Client: The target is a DNA alkylation repair enzyme from Actinomycetes.

Target sequence: MSAHFGVVAAVRERLRELADSDSAEPMRAYMKSDLPFHGVRAETRRRAMREVFAAHPIEDRTTWEDTVRALWEVASHREERYAAVQLTGDRLYRRFQMPDSLGLYGDLVSAGAWWDYVDEIAARRVGPLLLDWRDSVRPVVRSWSTCGDMWLRRTAIICQIHAKERTDTRLLAEVVQPNLTHPGFFIRKAVGWALRSHAATDPDWVHAFVTEHEETLAPLARREALKHIGPPPQTAGSVAPTDAAAAGDADGSVSGASEGDYGAAPPTATRHLRPGR

Starting minibinder: NEEFEDAIQYKIWQLLFETLSENGYAFIDDEFVKDVEEEYEDVVKDFKIEDEEIIEEGKELIKKYLKVYKKDLE

Consultant: All structures and effects here are computed predictions, with nothing measured in a lab.

Client: What does Ile12Phe do in the binder's first helix?

Consultant: It gives a predicted loss. Ile12 only grazes the target's Tyr30, and the mutant cannot be placed reliably on the target, so contacts offer no explanation.

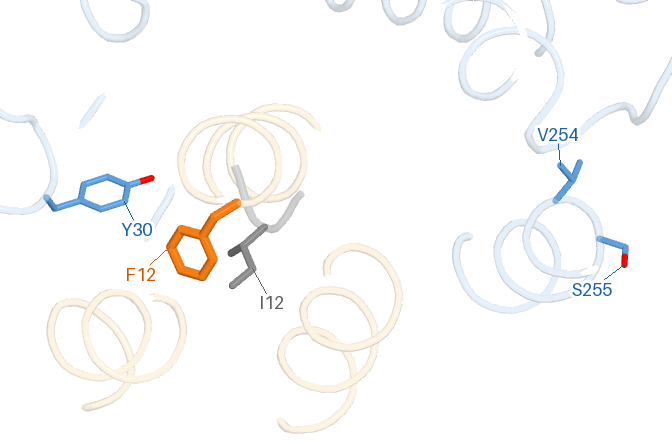
Ile12Phe, with the old side chain gray, the new one orange, and target residues Tyr30, Val254 and Ser255 blue. Each close-up shows one of several predicted models, with close polar atoms joined by dashes; the text counts only contacts that most of the models share.

Client: And Asp42Trp, in the second helix?

Consultant: Predicted binding is reduced. Asp42 forms a salt bridge with the target's Lys227, which neutral tryptophan cannot keep. That may be the cost, though the mutant's position is uncertain.

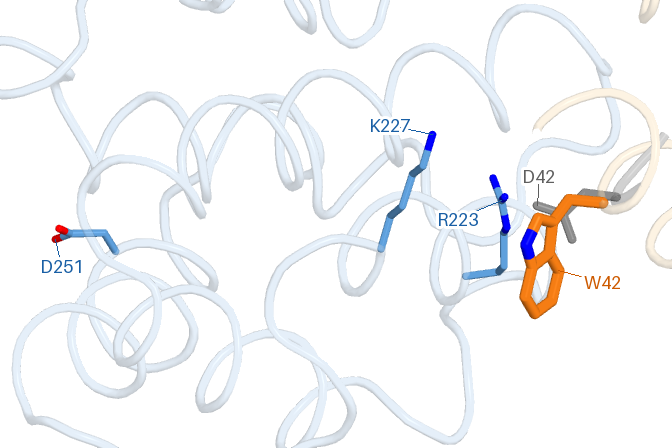
Asp42Trp beside target residues Arg223, Lys227 and Asp251.

Client: What about Lys11Arg, in the first helix?

Consultant: It is predicted to destabilize the complex, leaving the starting design as the current lead. Lys11 pairs with the target's Glu224 but lies near its like-charged Lys189. Arginine keeps the charge, and without a dependable pose the cause is unclear.

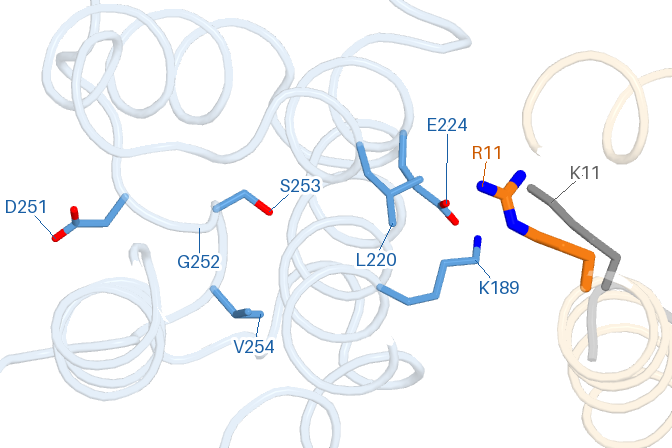
Lys11Arg with target residues including Lys189, Leu220 and Glu224.

Client: Further along that helix, Leu20Glu?

Consultant: That is a large predicted gain, and the mutant becomes the current lead. Leucine rests against the target's Arg46, whereas glutamate forms salt bridges with both Arg46 and Arg124, probably outweighing repulsion from nearby Glu43. The binder also shifts: its Asp46 pairs with target Arg188, while its Lys11 leaves Glu224.

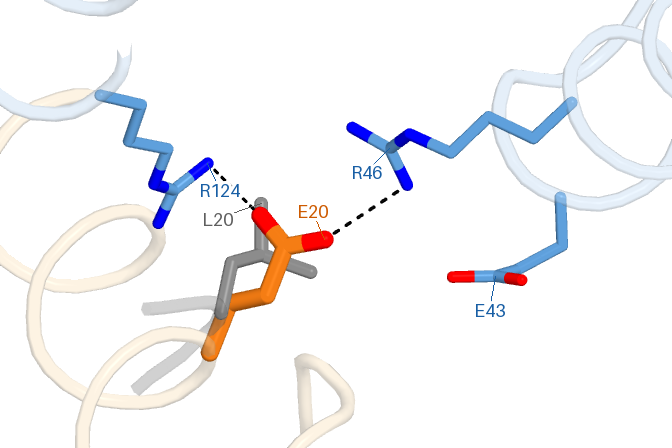
Leu20Glu among target residues Glu43, Arg46 and Arg124.

Client: How does Glu20Tyr compare?

Consultant: Predicted binding falls sharply, so Glu20 stays. Tyrosine loses both salt bridges and only brushes the target's Arg124, and the binder moves again. With leucine also inferior, this site appears to favor negative charge.

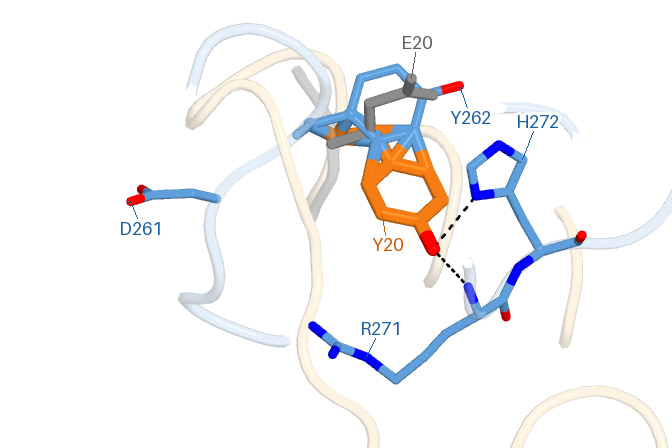
Glu20Tyr, with the old binder laid onto the new pose, and target residues Asp261, Tyr262, Arg271 and His272.

Client: What happens with Tyr69Met, in the third helix?

Consultant: Predicted binding is improved, and Met69 joins the current lead. Both side chains lie against the target's Tyr30, so the contacts do not reveal why.

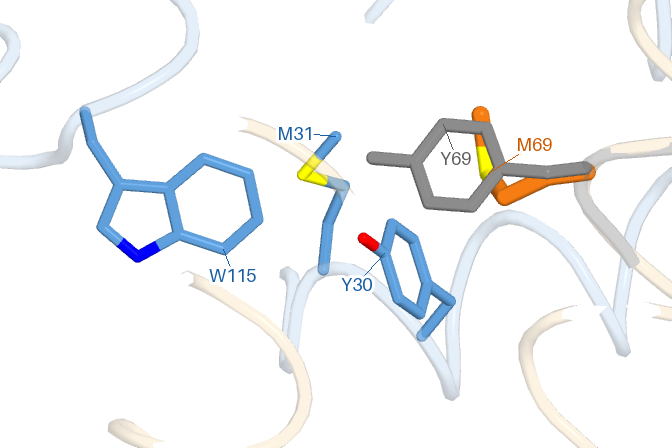
Tyr69Met near target residues Tyr30, Met31 and Trp115.

Client: And Ile12Phe on this background?

Consultant: This time the prediction is essentially unchanged, and Ile12 stays. Either residue just skims the target's Tyr30. Elsewhere, binder Asp35 replaces Glu39 as a partner of target Lys227. An edit's effect evidently can depend on the surrounding design.

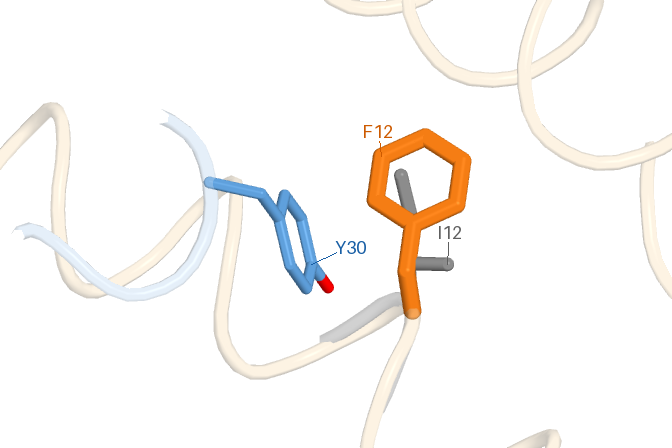
Ile12Phe beside the target's Tyr30.

Client: Next door, what does Lys11Tyr do?

Consultant: It is predicted to stabilize the complex and is carried forward. Lys11 presses against the target's Lys189, placing positive charges together. Tyrosine keeps that contact without the charge and also meets target Phe185. Reduced repulsion is a plausible reason, consistent with arginine failing to help.

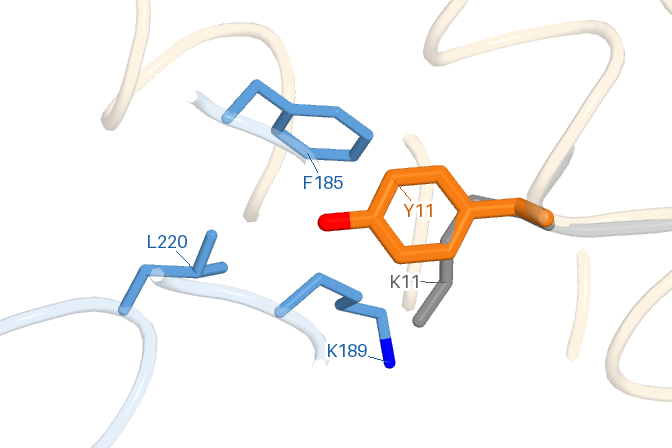
Lys11Tyr with target residues Phe185, Lys189 and Leu220.

Client: How about Lys45Gln, in the second helix?

Consultant: Predicted binding holds level, so Lys45 remains. It hardly reaches the target's Arg223, and glutamine finds no lasting partner, suggesting little is at stake.

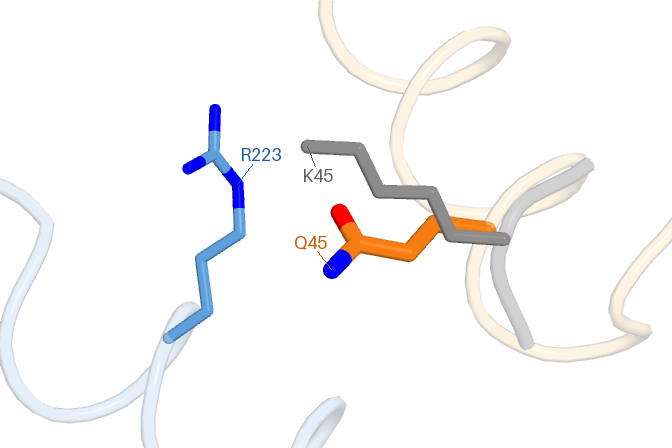
Lys45Gln near the target's Arg223.

Client: What if Asp6Phe and Tyr11Ile come together in the first helix?

Consultant: The pair brings a predicted gain and enters the current lead. Phe6 gives up aspartate's salt bridge to target Lys32 but lies against that lysine, Trp114 and Phe186, a largely aromatic patch that could suit a ring. Ile11 stays uncharged, loses tyrosine's contact with target Phe185 and only grazes Lys189, while binder Val43 now meets Phe185. Neither edit can be credited alone.

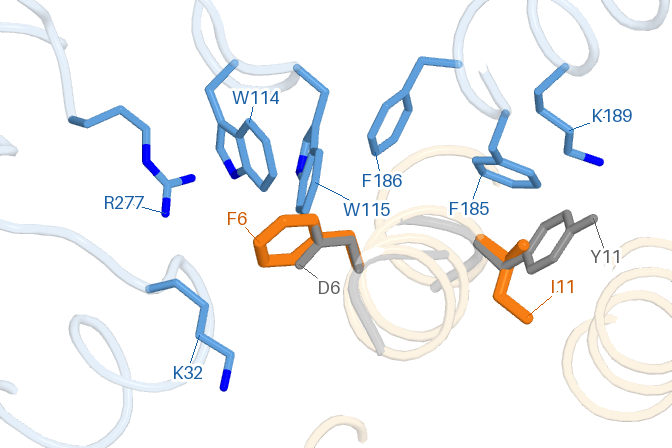
Asp6Phe and Tyr11Ile with target residues including Lys32, Trp114, Phe185, Phe186 and Lys189.

Client: And Gln9Ala and Trp13Phe in the first helix, with Asp72Glu in the third?

Consultant: Together they improve predicted binding, and all are kept. Ala9 loses glutamine's side-chain hydrogen bond to target Tyr30 and its contact with Lys32, but retains the backbone bond and packing on Tyr30 and Trp115. Phe13 stays on target Trp115 and Asp116, trades Met31 for Asp119, and adds a backbone hydrogen bond to Tyr30. Residue 72 leaves target Met27 and Ala42 for Arg41. Smaller side chains may seat the first helix better, but the contributions cannot be separated.

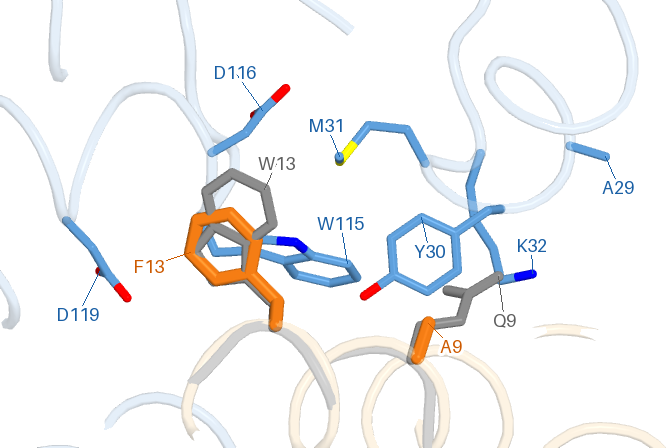
Trp13Phe and Gln9Ala with target residues including Tyr30, Trp115, Asp116 and Asp119.

Client: What does going back with Met69Tyr do?

Consultant: It makes no appreciable predicted difference, so Met69 stays. Both residues contact the target's Tyr30, and binder Glu72 gains a hydrogen bond to the backbone of target Ala42. Methionine's earlier advantage does not show in this background.

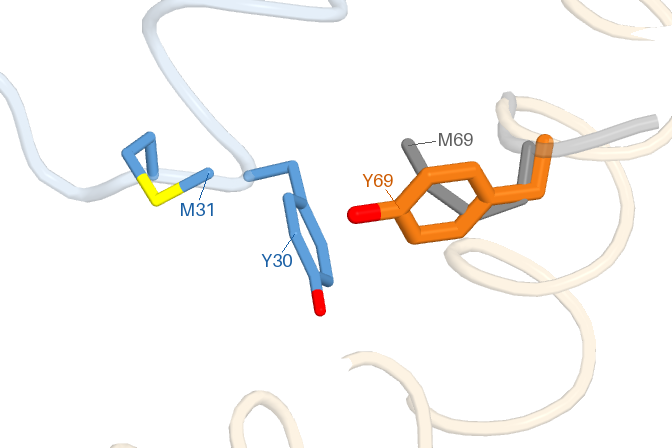
Met69Tyr beside target residues Tyr30 and Met31.

Client: How about Phe47His in the second helix plus Tyr65Trp in the third?

Consultant: Predicted binding is about the same, and neither is adopted. Histidine keeps phenylalanine's contact with target Phe185. Trp65 loses tyrosine's hydrogen bond to target Lys32 but stays on Tyr30 and reaches Ala29. Both sites remain covered by rings, which may explain the tolerance.

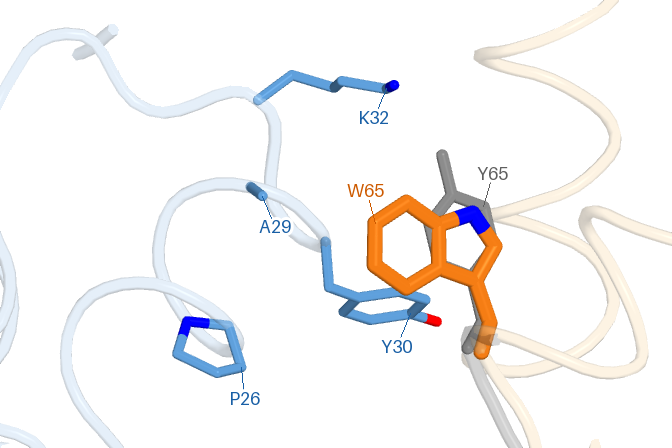
Tyr65Trp with target residues Pro26, Ala29, Tyr30 and Lys32.

Client: What about combining Phe6Asp, Phe13Trp and Met69Asn?

Consultant: This mutant is predicted to roughly match the current lead, which stays. Asp6 restores the salt bridge to target Lys32 and still touches Trp114 and Phe186. Trp13 keeps phenylalanine's partners, and Asn69 takes methionine's place on target Tyr30. That cautions against crediting the earlier gains to Phe6 or Phe13 alone.

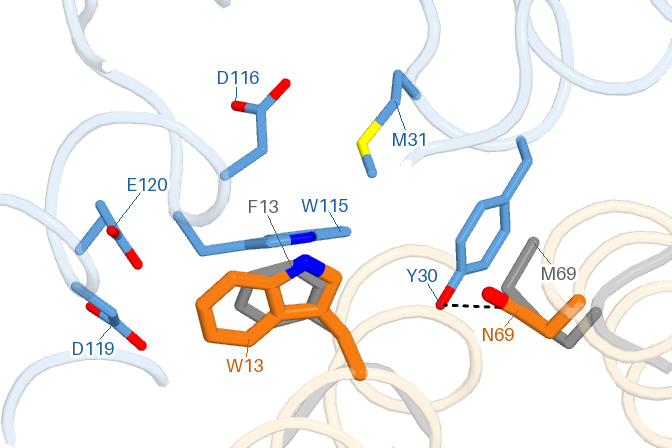
Phe13Trp and Met69Asn with target residues including Tyr30, Trp115, Asp116 and Asp119.

Client: And Phe6Tyr with the third-helix edit Val68Met?

Consultant: Neither gain nor loss is predicted, so both are left out. Tyr6 occupies the same target patch as phenylalanine. The longer Met68 keeps valine's contact with target Pro26 and extends to Tyr30, without a net benefit for the pair.

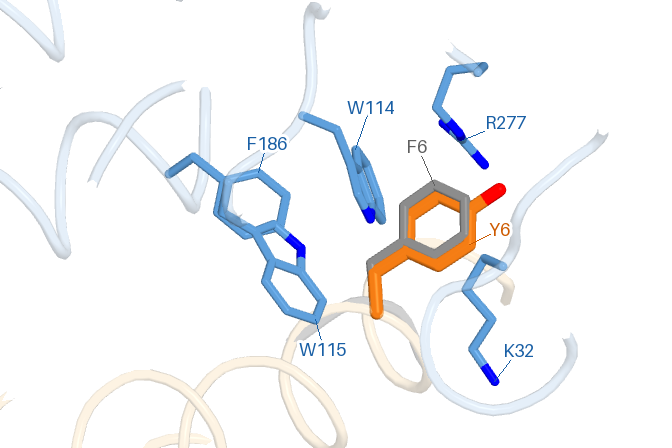
Phe6Tyr with target residues including Lys32, Trp114 and Phe186.

Client: What does Tyr10Gln do in the first helix?

Consultant: Predicted binding is effectively unchanged, and Tyr10 is retained. Tyrosine hydrogen-bonds to the target's Asp119 and Arg154 and nestles among Trp115, Arg154, Phe186 and Lys189. Glutamine keeps only Trp115 and Phe186. New packing by binder Phe6, Ile12 and Phe13 might compensate, so a well-connected residue need not be indispensable.

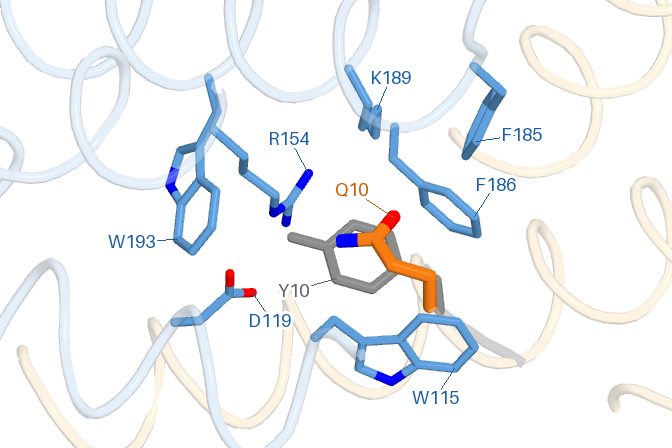
Tyr10Gln with target residues including Trp115, Asp119, Arg154 and Phe186.

Client: Which design ranks best overall?

Consultant: The one carrying Asp6Phe, Gln9Ala, Lys11Ile, Trp13Phe, Leu20Glu, Tyr69Met and Asp72Glu, whose predicted binding is far better than the starting design's.

Its sequence: NEEFEFAIAYIIFQLLFETESENGYAFIDDEFVKDVEEEYEDVVKDFKIEDEEIIEEGKELIKKYLKVMKKELE

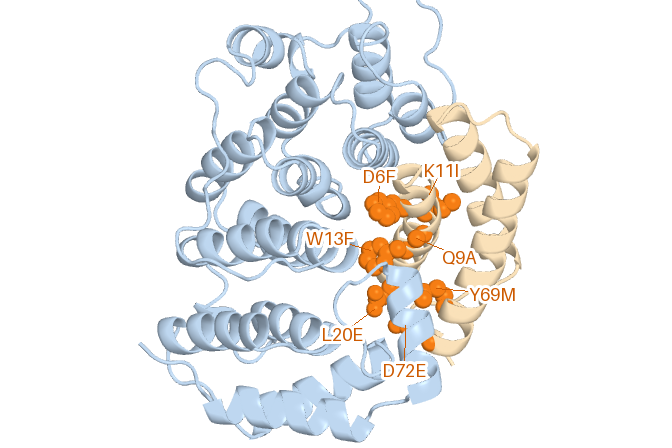
The whole final complex, with the target pale blue, the binder pale orange, and side chains that differ from the start as orange spheres.

Client: So what does this target want from a binder?

Consultant: The predictions most clearly favor glutamate at binder position 20, between the target's Arg46 and Arg124, and also prefer an uncharged residue at 11, near target Lys189.

The first helix carries much of the modelled interface. Rings at 13 and 17 cover the target surface around Trp115, Asp119 and Trp193, and binder Glu18 pairs with target Arg196, though 17 and 18 are never varied. Alanine suffices at 9, position 6 accepts a ring or aspartate in the combinations tried, and 10 tolerates glutamine. Acidic residues at 39, 42 and 46 meet target lysines and arginines, while 65 and 69 cover target Tyr30 with some freedom of side chain.

The predictions argue against leucine or tyrosine at 20, positive charge at 11 and, on the starting design at least, tryptophan at 42 or phenylalanine at 12.